# Reading a nanobody's interface with ribosomal protein eL21

The starting design is a 118-residue nanobody set against eL21, a large ribosomal subunit protein from Nanoarchaeota.

Target: MVDRKGKGFRRKTRDKLSKHPRQRGKLTITRILQKFNNNDKVAIVIEPSWHYGMPHPRYHGLVGTVVGKRGNCYEVELEFNGEKKLLIVHPAHLKKVG

Starting nanobody: EVQLQASGGGLVQPGGSLRLSCAASGILFDLYRTSWYRQAPGKQREVVATIGTNGKIKYQDSVEGRFTISRDMAKNTVYLQMNSLKPEDTAVYFCNARSFFDPGENYWGQGTQVTVSS

This is the structural model for those sequences.
Amino acid sequence: MVDRKGKGFRRKTRDKLSKHPRQRGKLTITRILQKFNNNDKVAIVIEPSWHYGMPHPRYHGLVGTVVGKRGNCYEVELEFNGEKKLLIVHPAHLKKVG
Amino acid sequence: EVQLQASGGGLVQPGGSLRLSCAASGILFDLYRTSWYRQAPGKQREVVATIGTNGKIKYQDSVEGRFTISRDMAKNTVYLQMNSLKPEDTAVYFCNARSFFDPGENYWGQGTQVTVSS
């Protein structure tokens, strides 16, 4: 007997699979392959379906400056609570400002 | 460093209109809960209008129907259109941006004076 009523934890697994990056609500290949130059102004715009190079949610919406590249991620400098922070962020989570 | 720059205040007769602007640098406004507050002399600062990250808008009862909050994503600016102004609307108006993920993270603009005189 299929026990759909007793599948609470399987429903959690199905929910995770439905969040898998696919055609719907998709990241464009353009966003993943974005290139930035040093001194570009970029905003942190977290893409929830892309877990690689994801910054802490507290930085969502802040604007920083690209200061370098590290592997497939960019080094982004921004100010948070009066302190300079250096974040390592995948381009999927970055938006060029201006 | 995050900066909010409020402007557009002034002296206006009752029944008049003003449009306040609040431009941001250092954040993208539409990713924050944004609000206009006001503080009249001798009174506590009070919220006037709020627009959430999901776009939901809420107004203080005394201004609903007269004031309109909006955002312009291209200009990274939030507005407060104030129509049918009354002397009791006289106050210093402030813009505020509050983080969706960390409610303790919020930013204030400098105030802009609105005076509605008879």

Numbering runs sequentially along each chain, without an antibody scheme. The nanobody's CDR1 loop lies along the target's Gly61–Val63 strand, with backbone hydrogen bonds from Gly26 to target Val63 and from Leu28 to target Gly61. CDR3 reaches target Pro57, His60 and Phe80.

All structures and effects here are computer predictions, and none has been confirmed by experiment. Each candidate is compared with the reference, the best design up to that point.

## 1. L31Y

The binder's Leu31, in CDR1, rests against target Val45, His60 and Gly61. What does tyrosine do here?

The modelled interaction gets weaker. Tyrosine touches the same residues, so the contacts alone do not explain the loss.

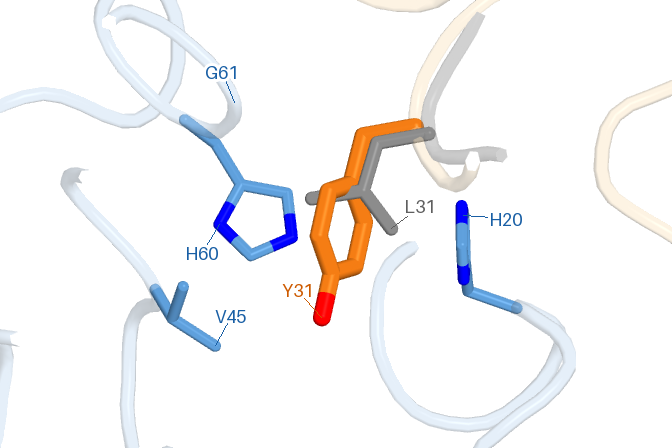
L31Y beside target His20, Val45, His60 and Gly61, with the old side chain gray, the new one orange and target residues blue. Only one of the repeated predictions is pictured each time, with dashes for its possible hydrogen bonds; a bond that most other predictions lack is treated as absent in the text.

## 2. Y32N

Next along CDR1, Tyr32 lies on target Gly61. How does asparagine compare?

It weakens the modelled interaction, and the candidate cannot be placed reliably. Glycine leaves the backbone exposed, and a flat ring probably covers it better than a small amide.

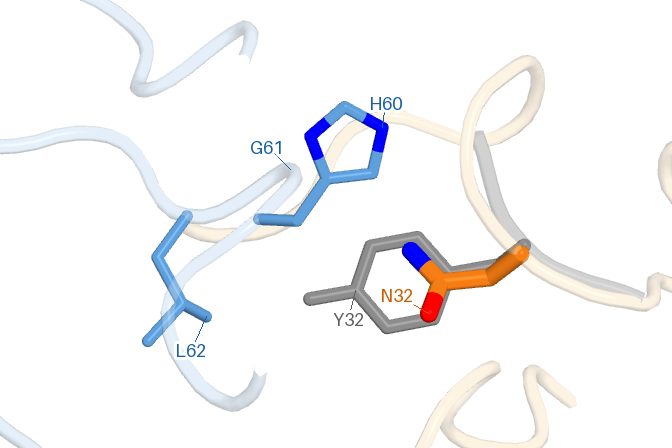
Y32N near target His60, Gly61 and Leu62.

## 3. F101Y

In CDR3, Phe101 presses against target Pro57 and His60. What follows from adding a hydroxyl?

The modelled interaction gets stronger, and this candidate becomes the reference. Tyr101 keeps both partners, while the binder's Tyr32 gains a hydrogen bond to the target's His60 backbone. The mutation may help the loops settle around that histidine.

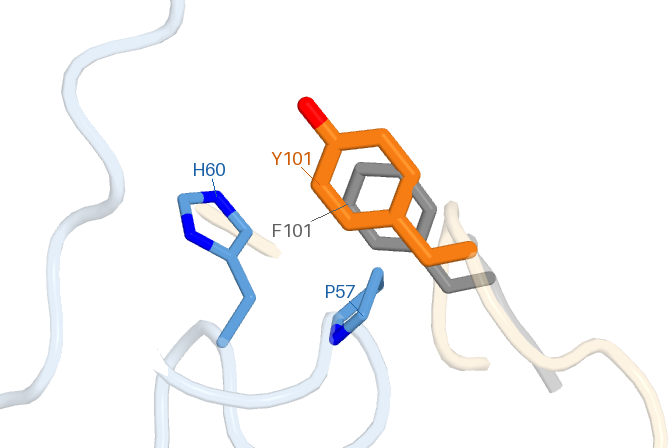
F101Y with target Pro57 and His60.

## 4. Y101H

The binder's Tyr101 now covers target Pro57 and His60. What if its ring is histidine's instead?

The modelled interaction becomes much weaker. His101 meets the same residues, but binder Ile27 leaves target Leu62 and Tyr32 loses its hydrogen bond. A smaller, more polar ring may support the whole pose less well.

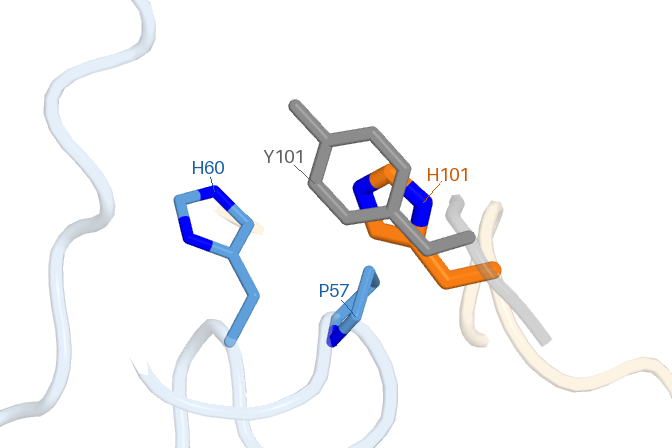
H101 in the Y101H candidate, beside target Pro57 and His60.

## 5. Y32L

Binder Tyr32 sits on target Gly61 and hydrogen-bonds to the His60 backbone. How does leucine fare?

A large weakening of the modelled interaction follows. Leucine only grazes those residues, although binder Tyr107 gains contact with target Leu62. Being hydrophobic is apparently not enough without a flat face.

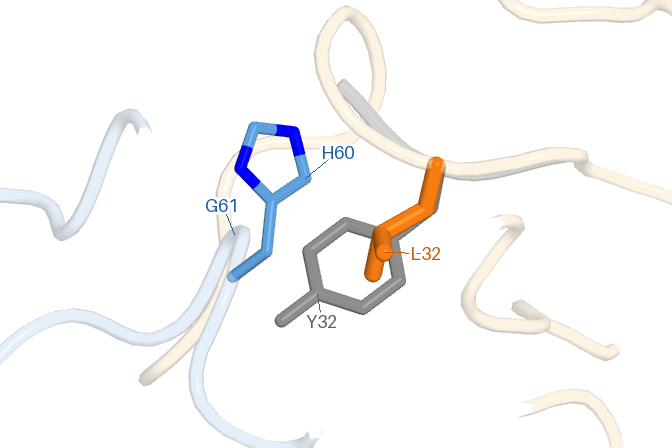
Y32L next to target His60 and Gly61.

## 6. I27K

Ile27 of CDR1 nestles against target Leu62. What is the effect of lysine?

The modelled interaction is far weaker, with no dependable pose. A flexible, charged chain is probably a poor partner for leucine.

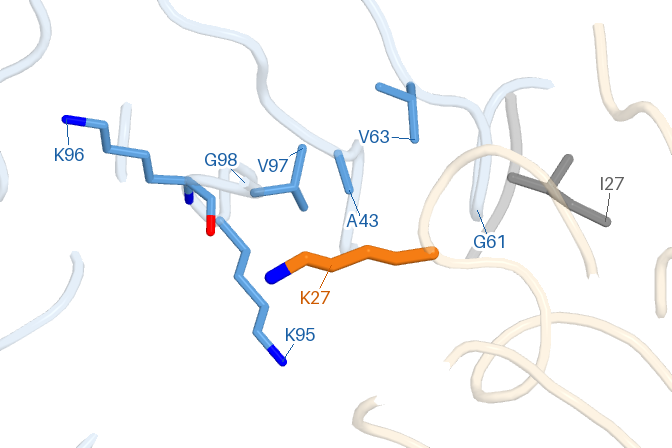
I27K among target residues including Gly61, Val63 and Lys95.

## 7. L31H

Binder Leu31 still contacts target Val45, His60 and Gly61. What happens with histidine?

This greatly weakens the modelled interaction and leaves the placement uncertain. A rigid, polar ring likely suits the surface around the valine poorly.

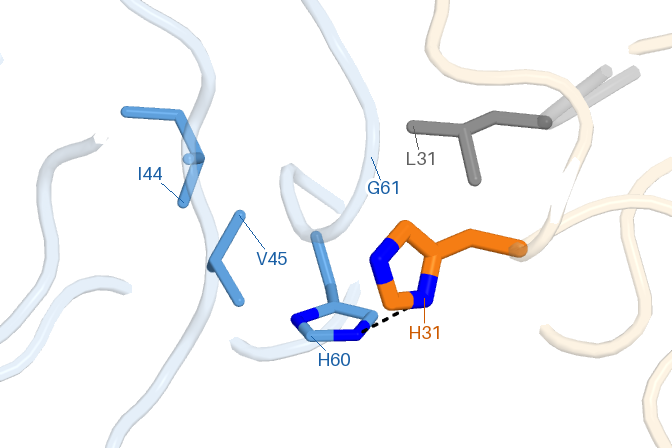
L31H near target Ile44, Val45, His60 and Gly61.

## 8. L31Y

With F101Y in place, how does tyrosine do as a replacement for binder Leu31 against target Val45, His60 and Gly61?

Here the modelled interaction gets much weaker. The local contacts survive, but binder Ile27 loses target Leu62 and the Tyr32 hydrogen bond disappears. The bulky ring may push CDR1 out of position.

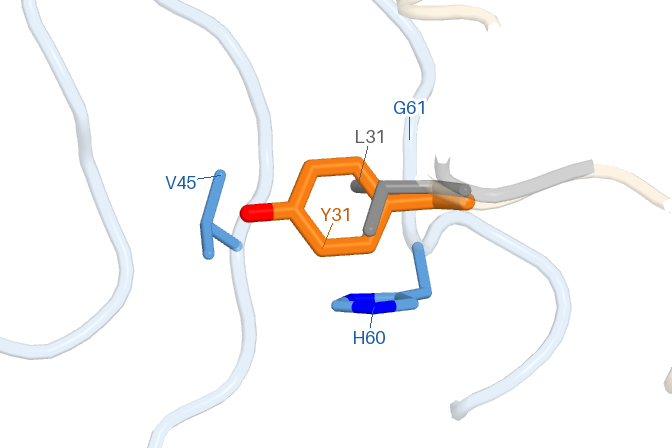
L31Y against target Val45, His60 and Gly61.

## 9. Y101D

What comes of swapping binder Tyr101, on target Pro57 and His60, for aspartate?

The modelled interaction weakens sharply, and no trustworthy pose emerges. A short carboxylate presumably cannot replace the broad surface that an aromatic ring offers proline and histidine.

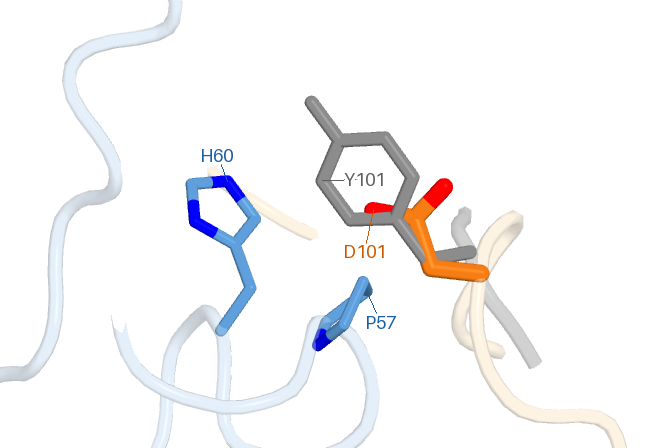
Y101D by target Pro57 and His60.

## 10. D30V

Asp30 in CDR1 makes no lasting contact with the target. Does changing it to valine matter?

It does: the modelled interaction is much weaker and the pose unresolved. Contacts offer no explanation, though aspartate may help shape the loop.

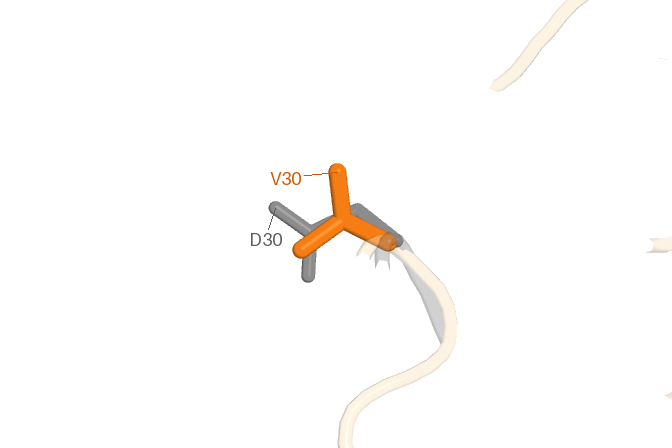
D30V, with no target residue close enough to draw.

## 11. L28D

In the reference, Leu28 of CDR1 touches target Ala43 and Val97 and bonds to Gly61 through its backbone. How does aspartate behave here?

It makes the modelled interaction far weaker, without a convincing placement. Burying a charge among nonpolar side chains is probably costly.

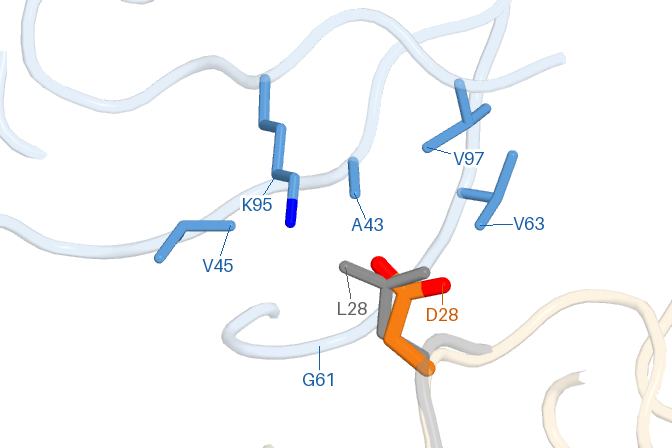
L28D amid target residues including Ala43, Gly61 and Val97.

## 12. Y107N

Tyr107 of CDR3 just brushes target Leu62 and Phe80. What does asparagine change?

The modelled interaction gets much weaker. Asn107 has no consistent target contact, and binder Tyr32 loses its hydrogen bond. The ring may brace the loops more than its light contact suggests.

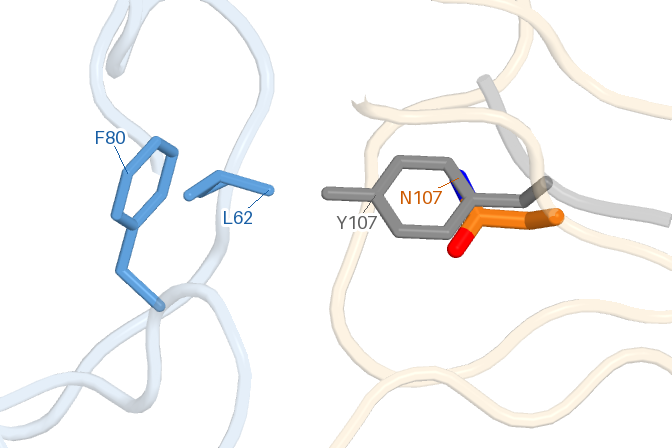
Y107N near target Leu62 and Phe80.

## 13. I27Q

How does uncharged glutamine compare with binder Ile27 against target Leu62?

The modelled interaction is again far weaker, and the pose is in doubt. Charge alone therefore seems not to explain the lysine result, and losing a branched, nonpolar side chain may be the common cause.

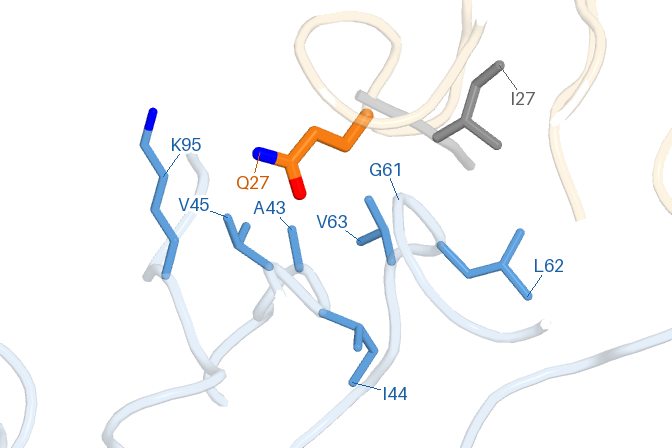
I27Q with target residues including Gly61, Leu62 and Val63.

## 14. L28F

Binder Leu28 lies between target Ala43 and Val97. What about phenylalanine, which is also hydrophobic?

The modelled interaction weakens greatly, and the binder finds no reliable position. The site may select for shape as well as nonpolar character.

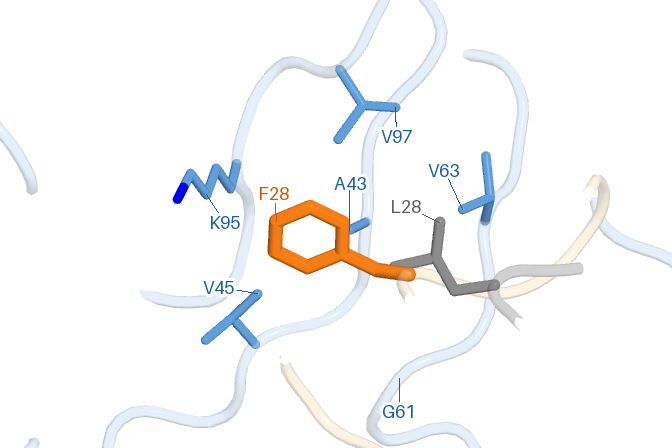
L28F among target residues including Ala43, Val63 and Val97.

## 15. L31S

What happens when binder Leu31, on target Val45, His60 and Gly61, shrinks to serine?

The modelled interaction gets weaker. Serine loses Val45 and only skims the other two, while binder Phe100 picks up target Lys16. Leucine appears to fill this space better than either a small residue or a ring.

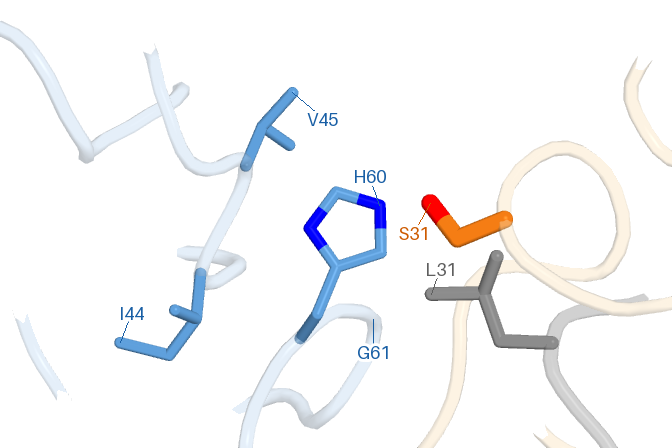
L31S beside target Ile44, Val45, His60 and Gly61.

## 16. I27E

Binder Ile27 contacts Leu62 on a lysine-rich target. How does glutamate perform in its place?

A much weaker modelled interaction results, with no settled pose. Positive, neutral and negative polar side chains have all lost ground here, which points to a need for hydrophobic contact.

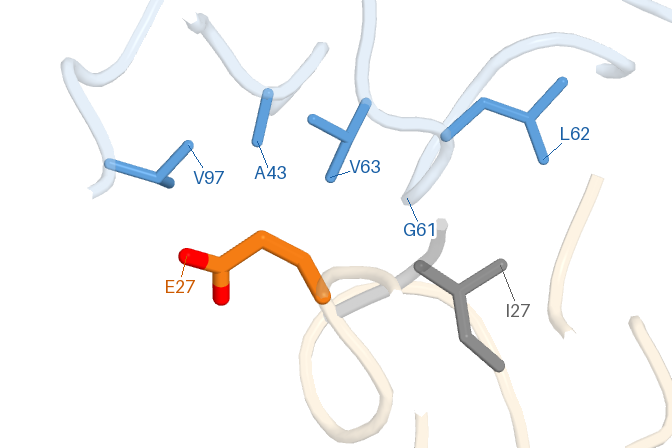
I27E near target residues including Gly61, Leu62 and Val63.

## 17. E105V

Glu105 in CDR3 leans on target Phe80. What does valine bring?

The modelled interaction gets stronger, and the new reference carries F101Y+E105V. Valine keeps the Phe80 contact, and binder Ile27 now also reaches target Gly61. A nonpolar side chain likely suits the phenyl ring better than a carboxylate does.

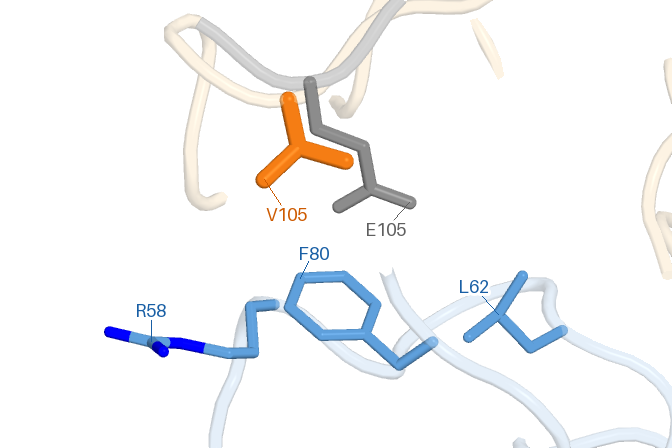
E105V with target Arg58, Leu62 and Phe80.

## 18. L28Y

Binder Leu28 holds its contacts with target Ala43 and Val97 and its backbone bond to Gly61. Where does tyrosine lead?

The modelled interaction becomes far weaker. Tyrosine keeps those contacts and both touches and hydrogen-bonds to target Lys95, but binder Ile27 loses Gly61. As with phenylalanine, the ring may be too bulky for the loop to seat well.

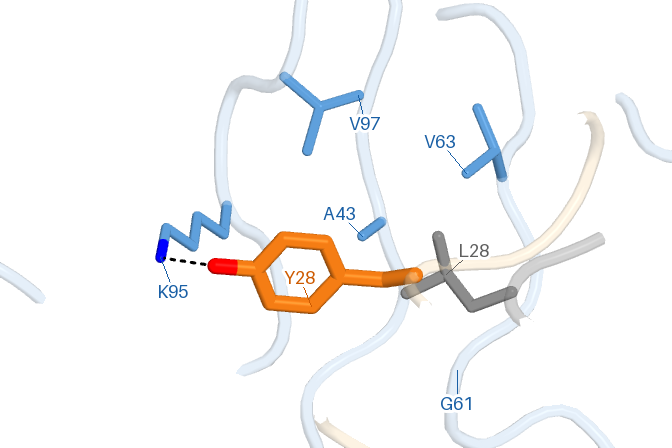
L28Y by target Ala43, Gly61, Val63, Lys95 and Val97.

## 19. Y32F

Binder Tyr32 covers target Gly61 and hydrogen-bonds to the His60 backbone. What does removing its hydroxyl do?

The modelled interaction is about unchanged, and the reference keeps tyrosine. Phenylalanine stays on Gly61 without the hydrogen bond. Alongside the asparagine and leucine results, this suggests that the ring matters most.

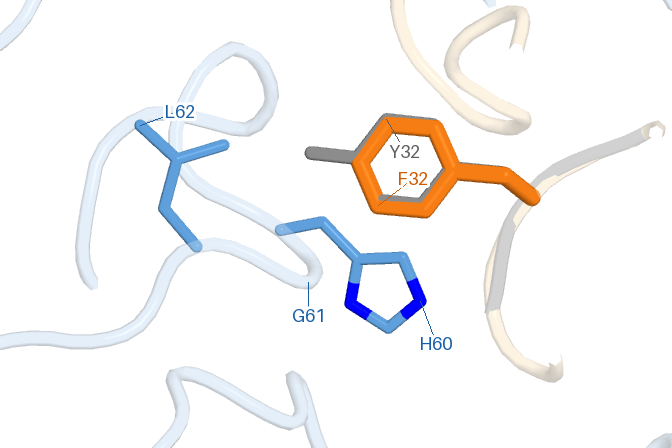
Y32F near target His60, Gly61 and Leu62.

## The resulting design

The best design overall carries F101Y+E105V: EVQLQASGGGLVQPGGSLRLSCAASGILFDLYRTSWYRQAPGKQREVVATIGTNGKIKYQDSVEGRFTISRDMAKNTVYLQMNSLKPEDTAVYFCNARSFYDPGVNYWGQGTQVTVSS

Its modelled interaction is much stronger than the starting design's, though the predicted interface is only moderately certain. In this complex, binder Tyr101 also touches target Ile46, Asp102 meets target Arg58, and Tyr107 rests on target Leu62.

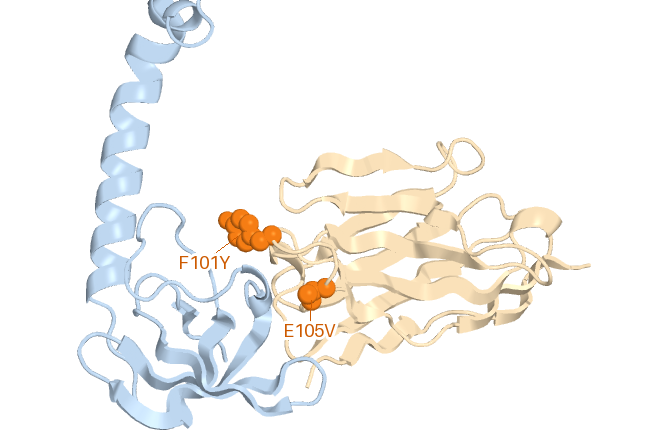
The final complex, with the target pale blue, the binder pale orange and the changed side chains as orange spheres.

## What this target wants from a binder

The predictions favor a CDR1 that pairs its backbone with target Gly61 and Val63 and presents branched, nonpolar side chains: Ile27 on target Leu62, Leu28 between target Ala43 and Val97, and Leu31 against target Val45 and His60. Binder position 32 does best with tyrosine or phenylalanine over target Gly61.

In CDR3, they favor tyrosine at 101 against target Pro57 and His60, and valine at 105 against target Phe80. The binder's Asp30 and Tyr107 seem worth keeping despite their limited contact, though each was replaced only once.

The changes to avoid, on these predictions, are polar or charged side chains at binder position 27, aspartate or bulky rings at 28, rings or serine at 31, and loss of the six-membered ring at 32 or 101.